Designing a minibinder against an HPt domain-containing protein

The target was an HPt domain-containing protein from unclassified Verrucomicrobiota.

Target sequence: METPDRLSQEKPAVDAAAIERLREIGDGDVAFLKDVFSAFETDTAKRLVAMRETLTAGDFTGLKRAAHTVKGSGLNVGASNLAASCLQLEQLAGSGKLEGAAELIARIEEEFKRVVAELSGFAQG

Starting binder sequence: PRSRRELKRRLREPLIEYLFGDRRVKVEILELVEELIEHVEEDDDEDDAEEVRRIVEIILELIRDND

Co-folded model of the target and the binder:
């Protein structure tokens, strides 16, 4: 690896504008924001397990569904890089091809960790 | 009739459940959105009406992202 991890994180994993929309819904209540982030983290972790399980089973439909779900969840919290990788996986599964799916899932798992870490900073109240 | 603040509070749990859980609660979200829209139509306070329109817009964008 030529560059340190710091350079791979030049762009934020979470778009702050998306988080501000969530603050508007919650009237600035940090408790609401924490509930959103907790639900996102719990559900997305479950869907990542489902990605691995459906890949092992050769279940294209299940893999596509899990990728589609995480793509939407990522967009809701402003995680455009996560959503983009999920779109690629959704398209791959939809084509009936699984070459490269394991690598995409690994990328999605890594990006999810970065997203979770950044979300904690927005919930400081 | 319910206040704007109370309607927004009632949205919180169903919205979280819709976005990250059981999508079958979509009907509950849409009913609450409809009530918020009715407040815009009945509300003489321009600042409250504008805020309600903004919240409805955000909720609809979130729903679209999950489609």
């Amino acid at each position: 690896m030529e560059t340190p991890d710091r350079l791979s994180q030049e762009k934020p994993a979470v778009d702050a504008a998306a988080i501000e929309r969530l603050r508007e819904i919650g009237d600035g209540d940090v408790a609401f924001l924490k509930d959103v982030f907790s639900a996102f983290e719990t559900d997305t972790a479950k869907r990542l397990v489902a990605m691995r399980e459906t890949l092992t089973a050769g279940d294209f439909t299940g893999l596509k569904r899990a990728a589609h779900t995480v793509k939407g969840s990522g967009l809701n919290v402003g995680a455009s890089n996560l959503a983009a990788s999920c779109l690629q996986l959704e398209q791959l599964a939809g084509s009936g091809k699984l070459e490269g799916a394991a690598e995409l899932i690994a990328r999605i798992e890594e990006e999810f960790k970065r997203v979770v870490a950044e979300l904690s900073g927005f919930a400081q109240g | 009739p319910r206040s704007r603040r109370e309607l927004k509070r009632r949205l919180r749990e169903p919205l979280i459940e819709y976005l990250f859980g059981d999508r079958r609660v979509k009907v509950e979200i849409l009913e609450l959105v409809e009530e918020l829209i009715e407040h815009v139509e009945e509300d003489d306070d321009e600042d409250d009406a504008e805020e309600v329109r903004r919240i409805v817009e955000i909720i609809l964008e979130l729903i679209r992202d999950n489609d």

Every effect described here came from comparing predicted complexes, so structures and outcomes alike were computed rather than measured.

When Arg12Gln and Leu15Tyr were put into helix 1 of the starting binder, predicted affinity for the target fell. Arg12 had made a salt bridge with the target's Asp29 and a hydrogen bond to its Gly26 backbone, whereas glutamine kept only the contact with target Phe32. Tyr15 reached further than leucine and hydrogen-bonded to target Asn76, but the binder's Leu62 lost hold of that same residue. Either mutation could have caused the decline, and the starting design remained the current lead.

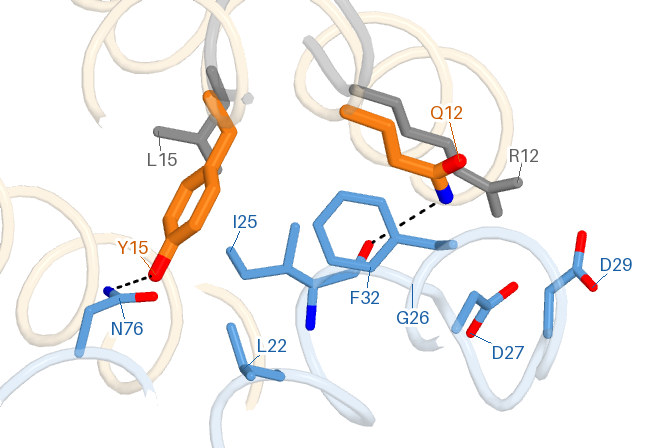
Arg12Gln and Leu15Tyr near the target's Ile25, Gly26, Asp29, Phe32 and Asn76, with old side chains gray, new ones orange and target residues blue. These views use one predicted model apiece and draw its polar contacts as dashes; the text counts only contacts that most of the models share.

With Phe20Lys and Ile58Trp present, the binder's hold was predicted to loosen greatly. Phe20, on helix 1, had nestled among the target's Val36, Ala39, Phe40 and Ser73, and lysine reached only Ala39. On helix 3, Trp58 still lay against target Arg21 and Ile25, but the salt bridge from binder Glu61 to Arg21 disappeared. A charge on a mostly nonpolar patch was a plausible cause, although the bulky tryptophan may have contributed. Neither mutation was kept.

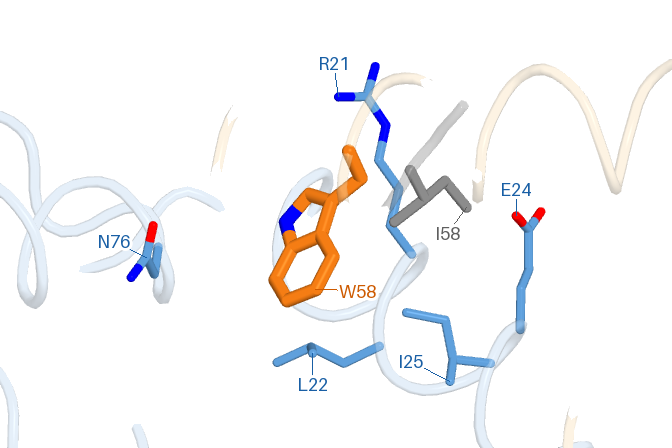
Ile58Trp beside the target's Arg21, Leu22, Glu24, Ile25 and Asn76.

The predicted effect of Glu61His, on helix 3, was that binding became neither stronger nor weaker. Glutamate had paired with the target's Arg21, which histidine only grazed. That salt bridge seemed to be worth little, as is common where water competes for charged groups. The current lead stood.

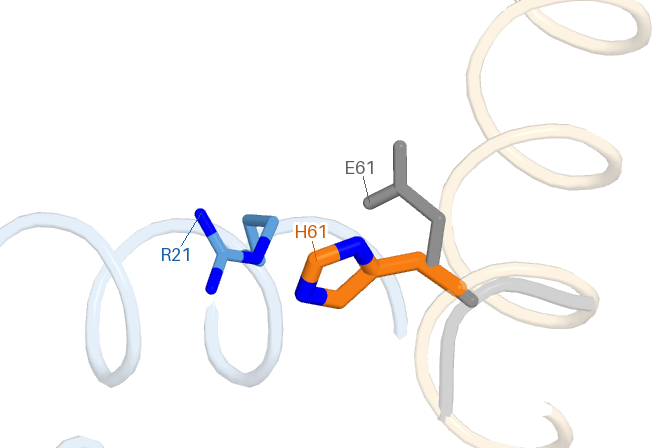
Glu61His beside the target's Arg21.

The outcome of Ile58Leu was a more stable modelled complex. Leucine met the same target residues as isoleucine, namely Arg21, Glu24 and Ile25, but the contacts around it shifted. On helix 3, Ile59 came to rest on target Ile25 and Leu62 on target Arg21, while helix 1 gave up some contact with the target's Glu24, Ile25 and Gly26. Leucine branches further from the backbone and suits a helix well, so it may have seated helix 3 better. This design became the current lead.

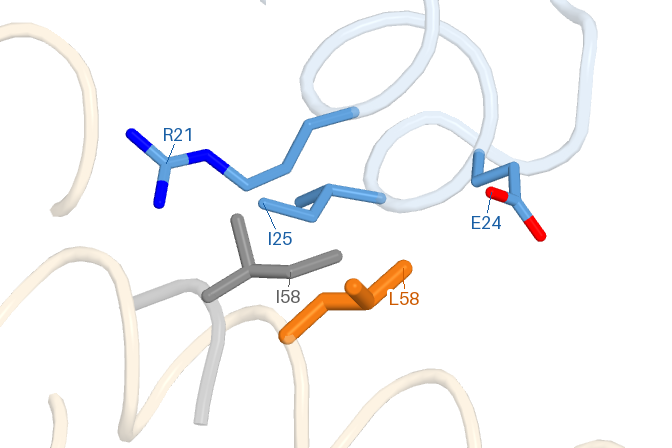
Ile58Leu with the target's Arg21, Glu24 and Ile25.

Ile59Thr left the binder's predicted hold about as it was in the current lead. The smaller, polar threonine largely withdrew from the target's Ile25, while binder Leu62, a turn further along helix 3, moved onto it. That substitution of one neighbor for another may have covered the loss. The mutation was not carried forward.

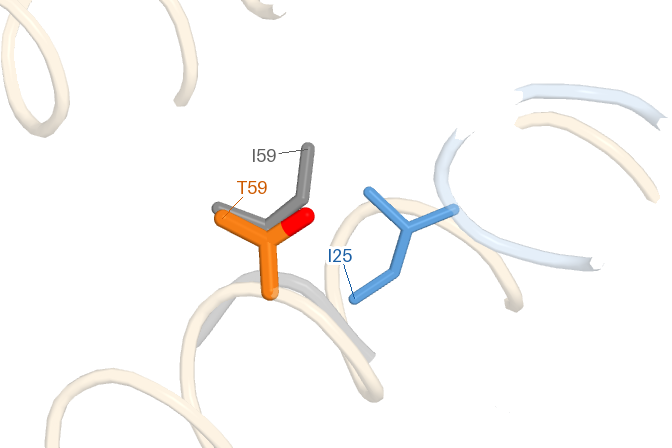
Ile59Thr next to the target's Ile25.

Against the current lead, the design with Leu19Tyr and Leu58Ile lost heavily on predicted affinity. Leu19, on helix 1, had rested against the target's Asn76, but the new binder could not be placed reliably, so it offered no contacts to compare. Leu58Ile merely restored the starting residue, which had supported a defined complex. This pointed to Tyr19, whose ring was perhaps too large for the site. The design was set aside.

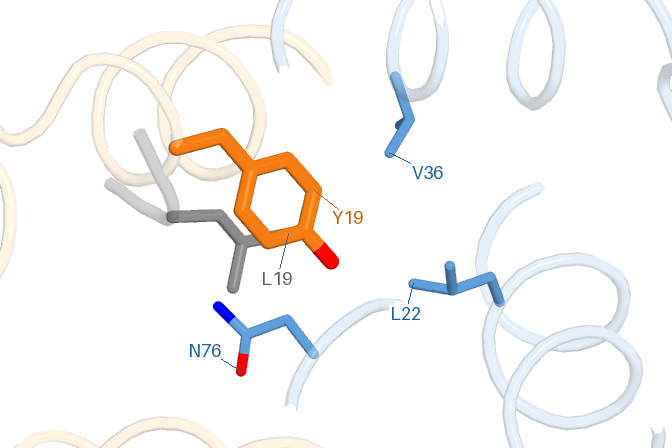
Leu19Tyr with the target's Leu22, Val36 and Asn76.

When Phe20His was put into the binder, computed affinity fell sharply. Histidine kept the contact with target Ala39 but lost those that phenylalanine had made with Val36, Phe40 and Ser73. An aromatic ring alone was apparently not enough, and this patch seemed to need the size and hydrophobicity of phenylalanine. Phe20 stayed.

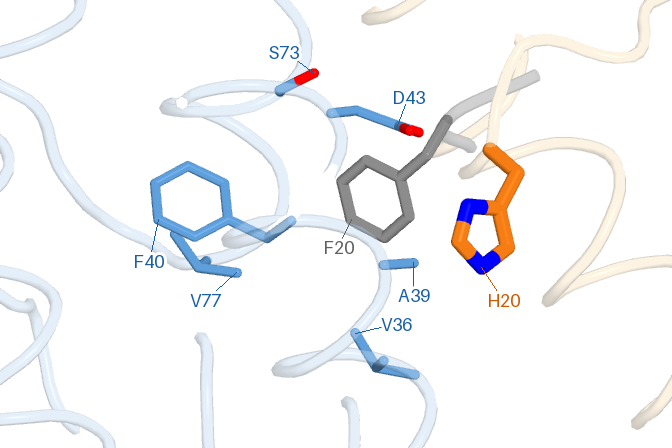
Phe20His among the target's Val36, Ala39, Phe40, Asp43, Ser73 and Val77.

With Leu19Gln present, the binder's hold was expected to loosen severely. Leucine had lain against the target's Asn76, and with glutamine no dependable binding arrangement emerged. Although glutamine can hydrogen-bond to asparagine in principle, the result suggested that this position served as a nonpolar plug, more important than its modest contact implied. The current lead was unchanged.

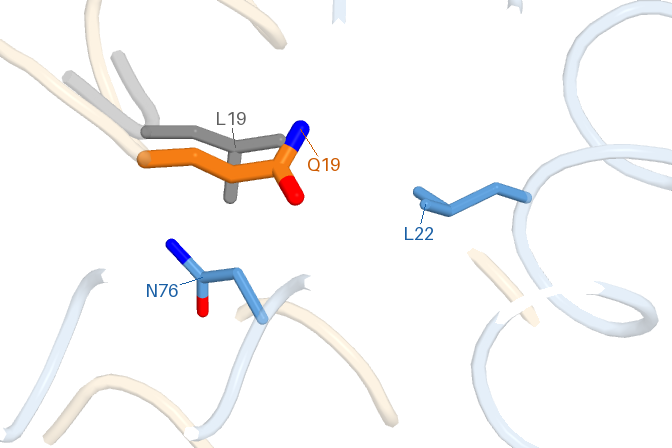
Leu19Gln near the target's Leu22 and Asn76.

The likely effect of Glu51Tyr, on helix 3, was weaker binding in the model. Glu51 had sat close to the target's Asp27, a pairing of like charges, and tyrosine replaced it with a neutral contact on the same residue. Relieving that repulsion might have been expected to help, so the contacts did not explain the result. Glutamate was retained.

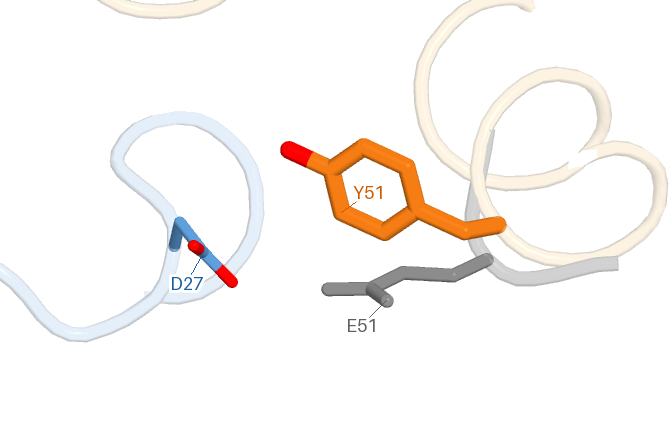
Glu51Tyr beside the target's Asp27.

The outcome of Ile55Val was a complex of essentially unchanged predicted stability. In the current lead, this helix 3 isoleucine only brushed the target's Glu24, Ile25 and Asp27, and valine did the same. Trimming a loosely engaged side chain evidently cost little, but the mutation was not adopted.

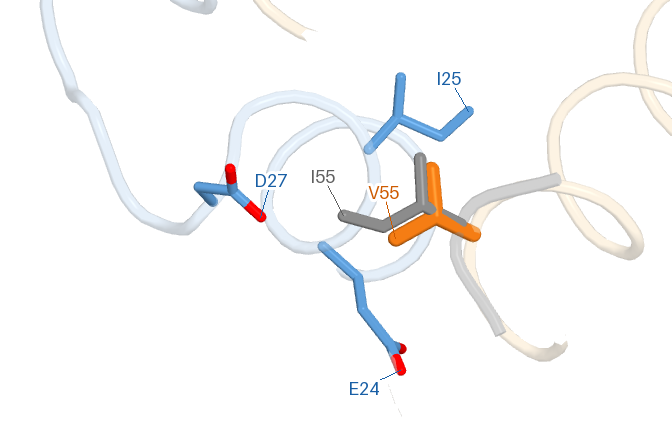
Ile55Val with the target's Glu24, Ile25 and Asp27.

Lys8Phe and Leu19Ile, both on helix 1, left the modelled hold far looser than in the current lead. Phenylalanine leaned on the target's Asp27 where lysine had formed a salt bridge, and binder Arg4 took over the charge pairing. Ile19 still touched target Asn76, yet binder Glu61 and Leu62 both let go of target Arg21. Isoleucine's branching near the backbone may have fitted poorly, though its effect could not be separated from that of Phe8. Both mutations were dropped.

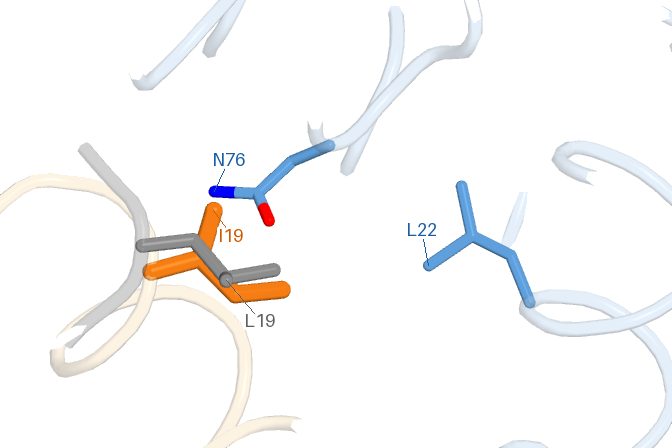
Leu19Ile near the target's Leu22 and Asn76.

Against the current lead, the Lys8Leu design roughly tied on predicted affinity. Leucine gave up the salt bridge to the target's Asp27 and found no lasting contact in its place. The bridge therefore looked dispensable, and its loss alone was unlikely to explain the previous design's large decline. Lys8 remained in the current lead.

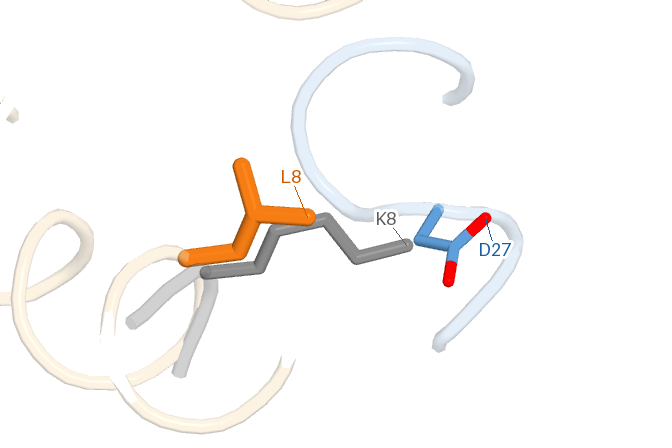
Lys8Leu beside the target's Asp27.

When Arg12Gln and Asn66Ser were introduced together, predicted affinity fell. Gln12 again kept only target Phe32, losing the links to Asp29 and the Gly26 backbone. At the end of helix 3, the shorter serine failed to replace the hydrogen bond from Asn66 to target Asn76, and that helix also shed contacts with target Arg21. Both designs containing Gln12 had fared worse, which suggested that the arginine mattered, although neither isolated it. The current lead stood.

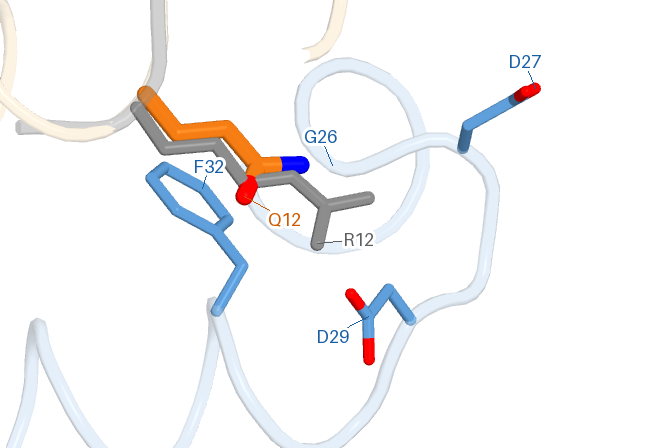
Arg12Gln with the target's Gly26, Asp27, Asp29 and Phe32.

With Leu19Ser and Arg54Asn present, the hold on the target was predicted to loosen drastically, and the binder's position became uncertain. Serine removed most of the nonpolar side chain that had met target Asn76. On helix 3, asparagine lacked the charge with which Arg54 had paired with target Glu24. The earlier results at position 19 made serine a likely culprit, but a cost from Asn54 could not be excluded. Neither was kept.

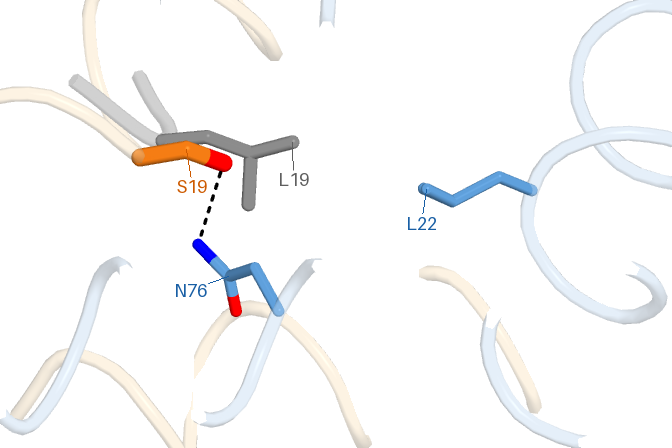
Leu19Ser near the target's Leu22 and Asn76.

The expected effect of Ile55Asn was binding of about the same strength. Where isoleucine had made only glancing contact, asparagine formed hydrogen bonds to the target's Glu24 backbone and to its Asp27. Polar groups must give up water to make such bonds, which may be why these brought no net gain. The current lead kept Ile55.

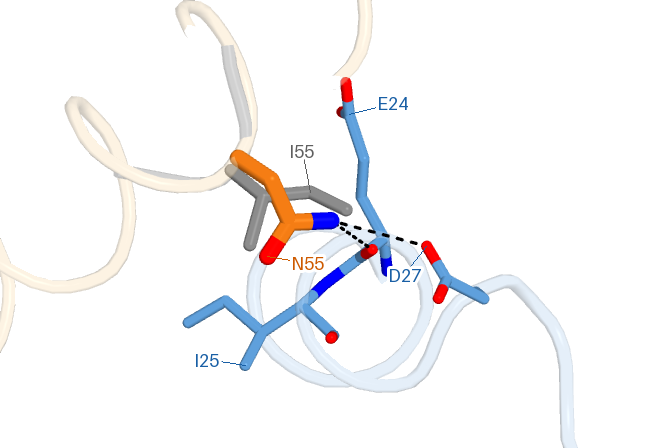
Ile55Asn with the target's Glu24, Ile25 and Asp27.

The outcome of Lys8Met with Asp65Glu was a more stable predicted complex. Methionine lay against the target's Asp27 in place of lysine's salt bridge, and binder Arg4 paired with that aspartate instead. Binder Leu15 gained contact with target Phe32, and binder Glu51 no longer sat close to the like charge of Asp27. Near the end of helix 3, Glu65 preserved the aspartate's salt bridge to target Arg21 with a longer side chain. Better packing along helix 1 or an easier reach to Arg21 could have been responsible, and neither mutation was tested alone. This design became the current lead.

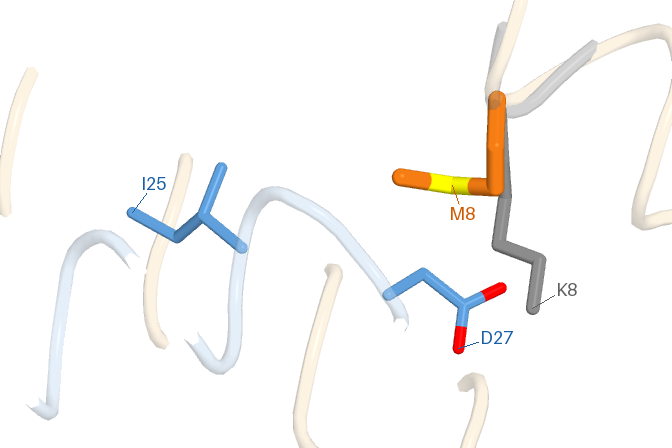
Lys8Met beside the target's Ile25 and Asp27.

Phe20Asp and Leu62Tyr left the computed hold far looser than in the current lead, with no trustworthy placement of the binder. Aspartate put a small, charged group where phenylalanine had covered the target's Val36, Ala39 and Phe40, probably a poor match given the other losses at this position. Tyrosine added bulk where Leu62 had only skimmed the target, and its share was unknown. The design was discarded.

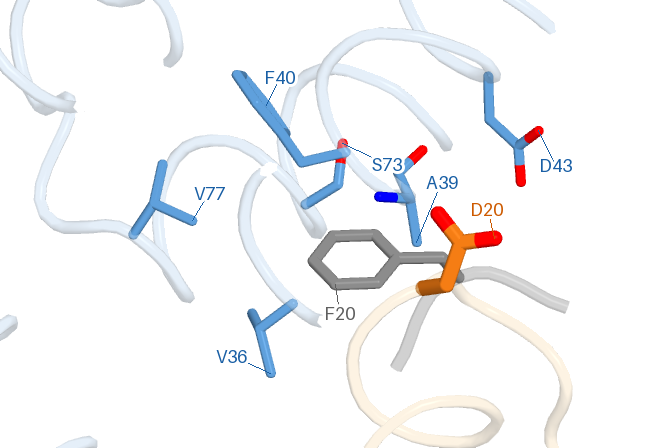
Phe20Asp among the target's Val36, Ala39, Phe40, Asp43, Ser73 and Val77.

Against the current lead, the design with Arg4His and Leu62Gln lost by a wide margin on predicted affinity. Early in helix 1, histidine failed to maintain the salt bridge from Arg4 to the target's Asp27. Binder Glu51 was again close to that aspartate, and binder Leu15 came off target Phe32. Gln62 made new hydrogen bonds to target Arg21 and Asn76, which did not rescue the design. The lost charge pair, a polar group in place of leucine, or both could have been the cause, and neither mutation was kept.

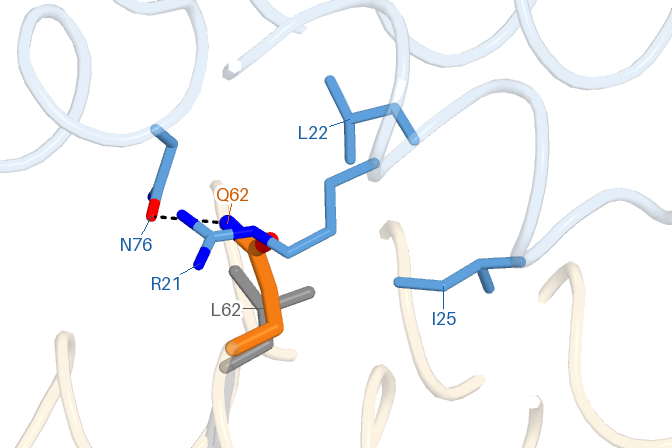
Leu62Gln with the target's Arg21, Leu22, Ile25 and Asn76.

The best design overall carried Lys8Met, Ile58Leu and Asp65Glu. It was predicted to bind far better than the starting design, and its interface was modelled with confidence.

Final binder sequence: PRSRRELMRRLREPLIEYLFGDRRVKVEILELVEELIEHVEEDDDEDDAEEVRRIVELILELIREND

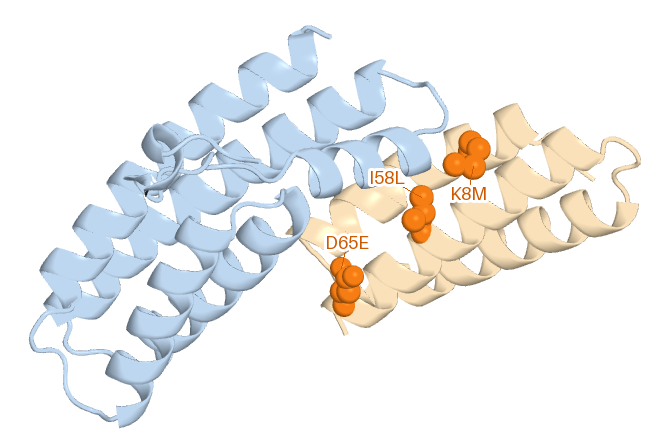
The whole final complex, with the target pale blue, the binder pale orange and the side chains from Lys8Met, Ile58Leu and Asp65Glu as orange spheres.

The predictions favored, above all, a well-fitted hydrophobic pair on helix 1 of the binder. Position 20 called for phenylalanine against the target's Val36, Ala39, Phe40 and Ser73, and position 19 for leucine against its Asn76. Every design that altered either fared far worse, including those with Phe20His or Leu19Gln alone. On helix 3, leucine was preferred to isoleucine at position 58, facing the target's Arg21, Glu24 and Ile25.

Around these residues, the predictions favored complementary charges: binder Arg4, Arg12 and Arg54 facing the target's Asp27, Asp29 and Glu24, respectively. The evidence here was less direct, because each arginine was replaced only alongside another mutation. Likewise, Met8 against target Asp27 and Glu65 against target Arg21 were favored as a pair. Binder positions 55, 59 and 61 tolerated the substitutions tried, without benefit.

The changes to avoid, by these predictions, were polar, charged or differently shaped side chains at binder positions 19 and 20, and tyrosine at position 51. New hydrogen bonds did not by themselves signal higher predicted affinity, and the designs that improved kept the hydrophobic pair intact while making modest changes to side chains elsewhere in the interface.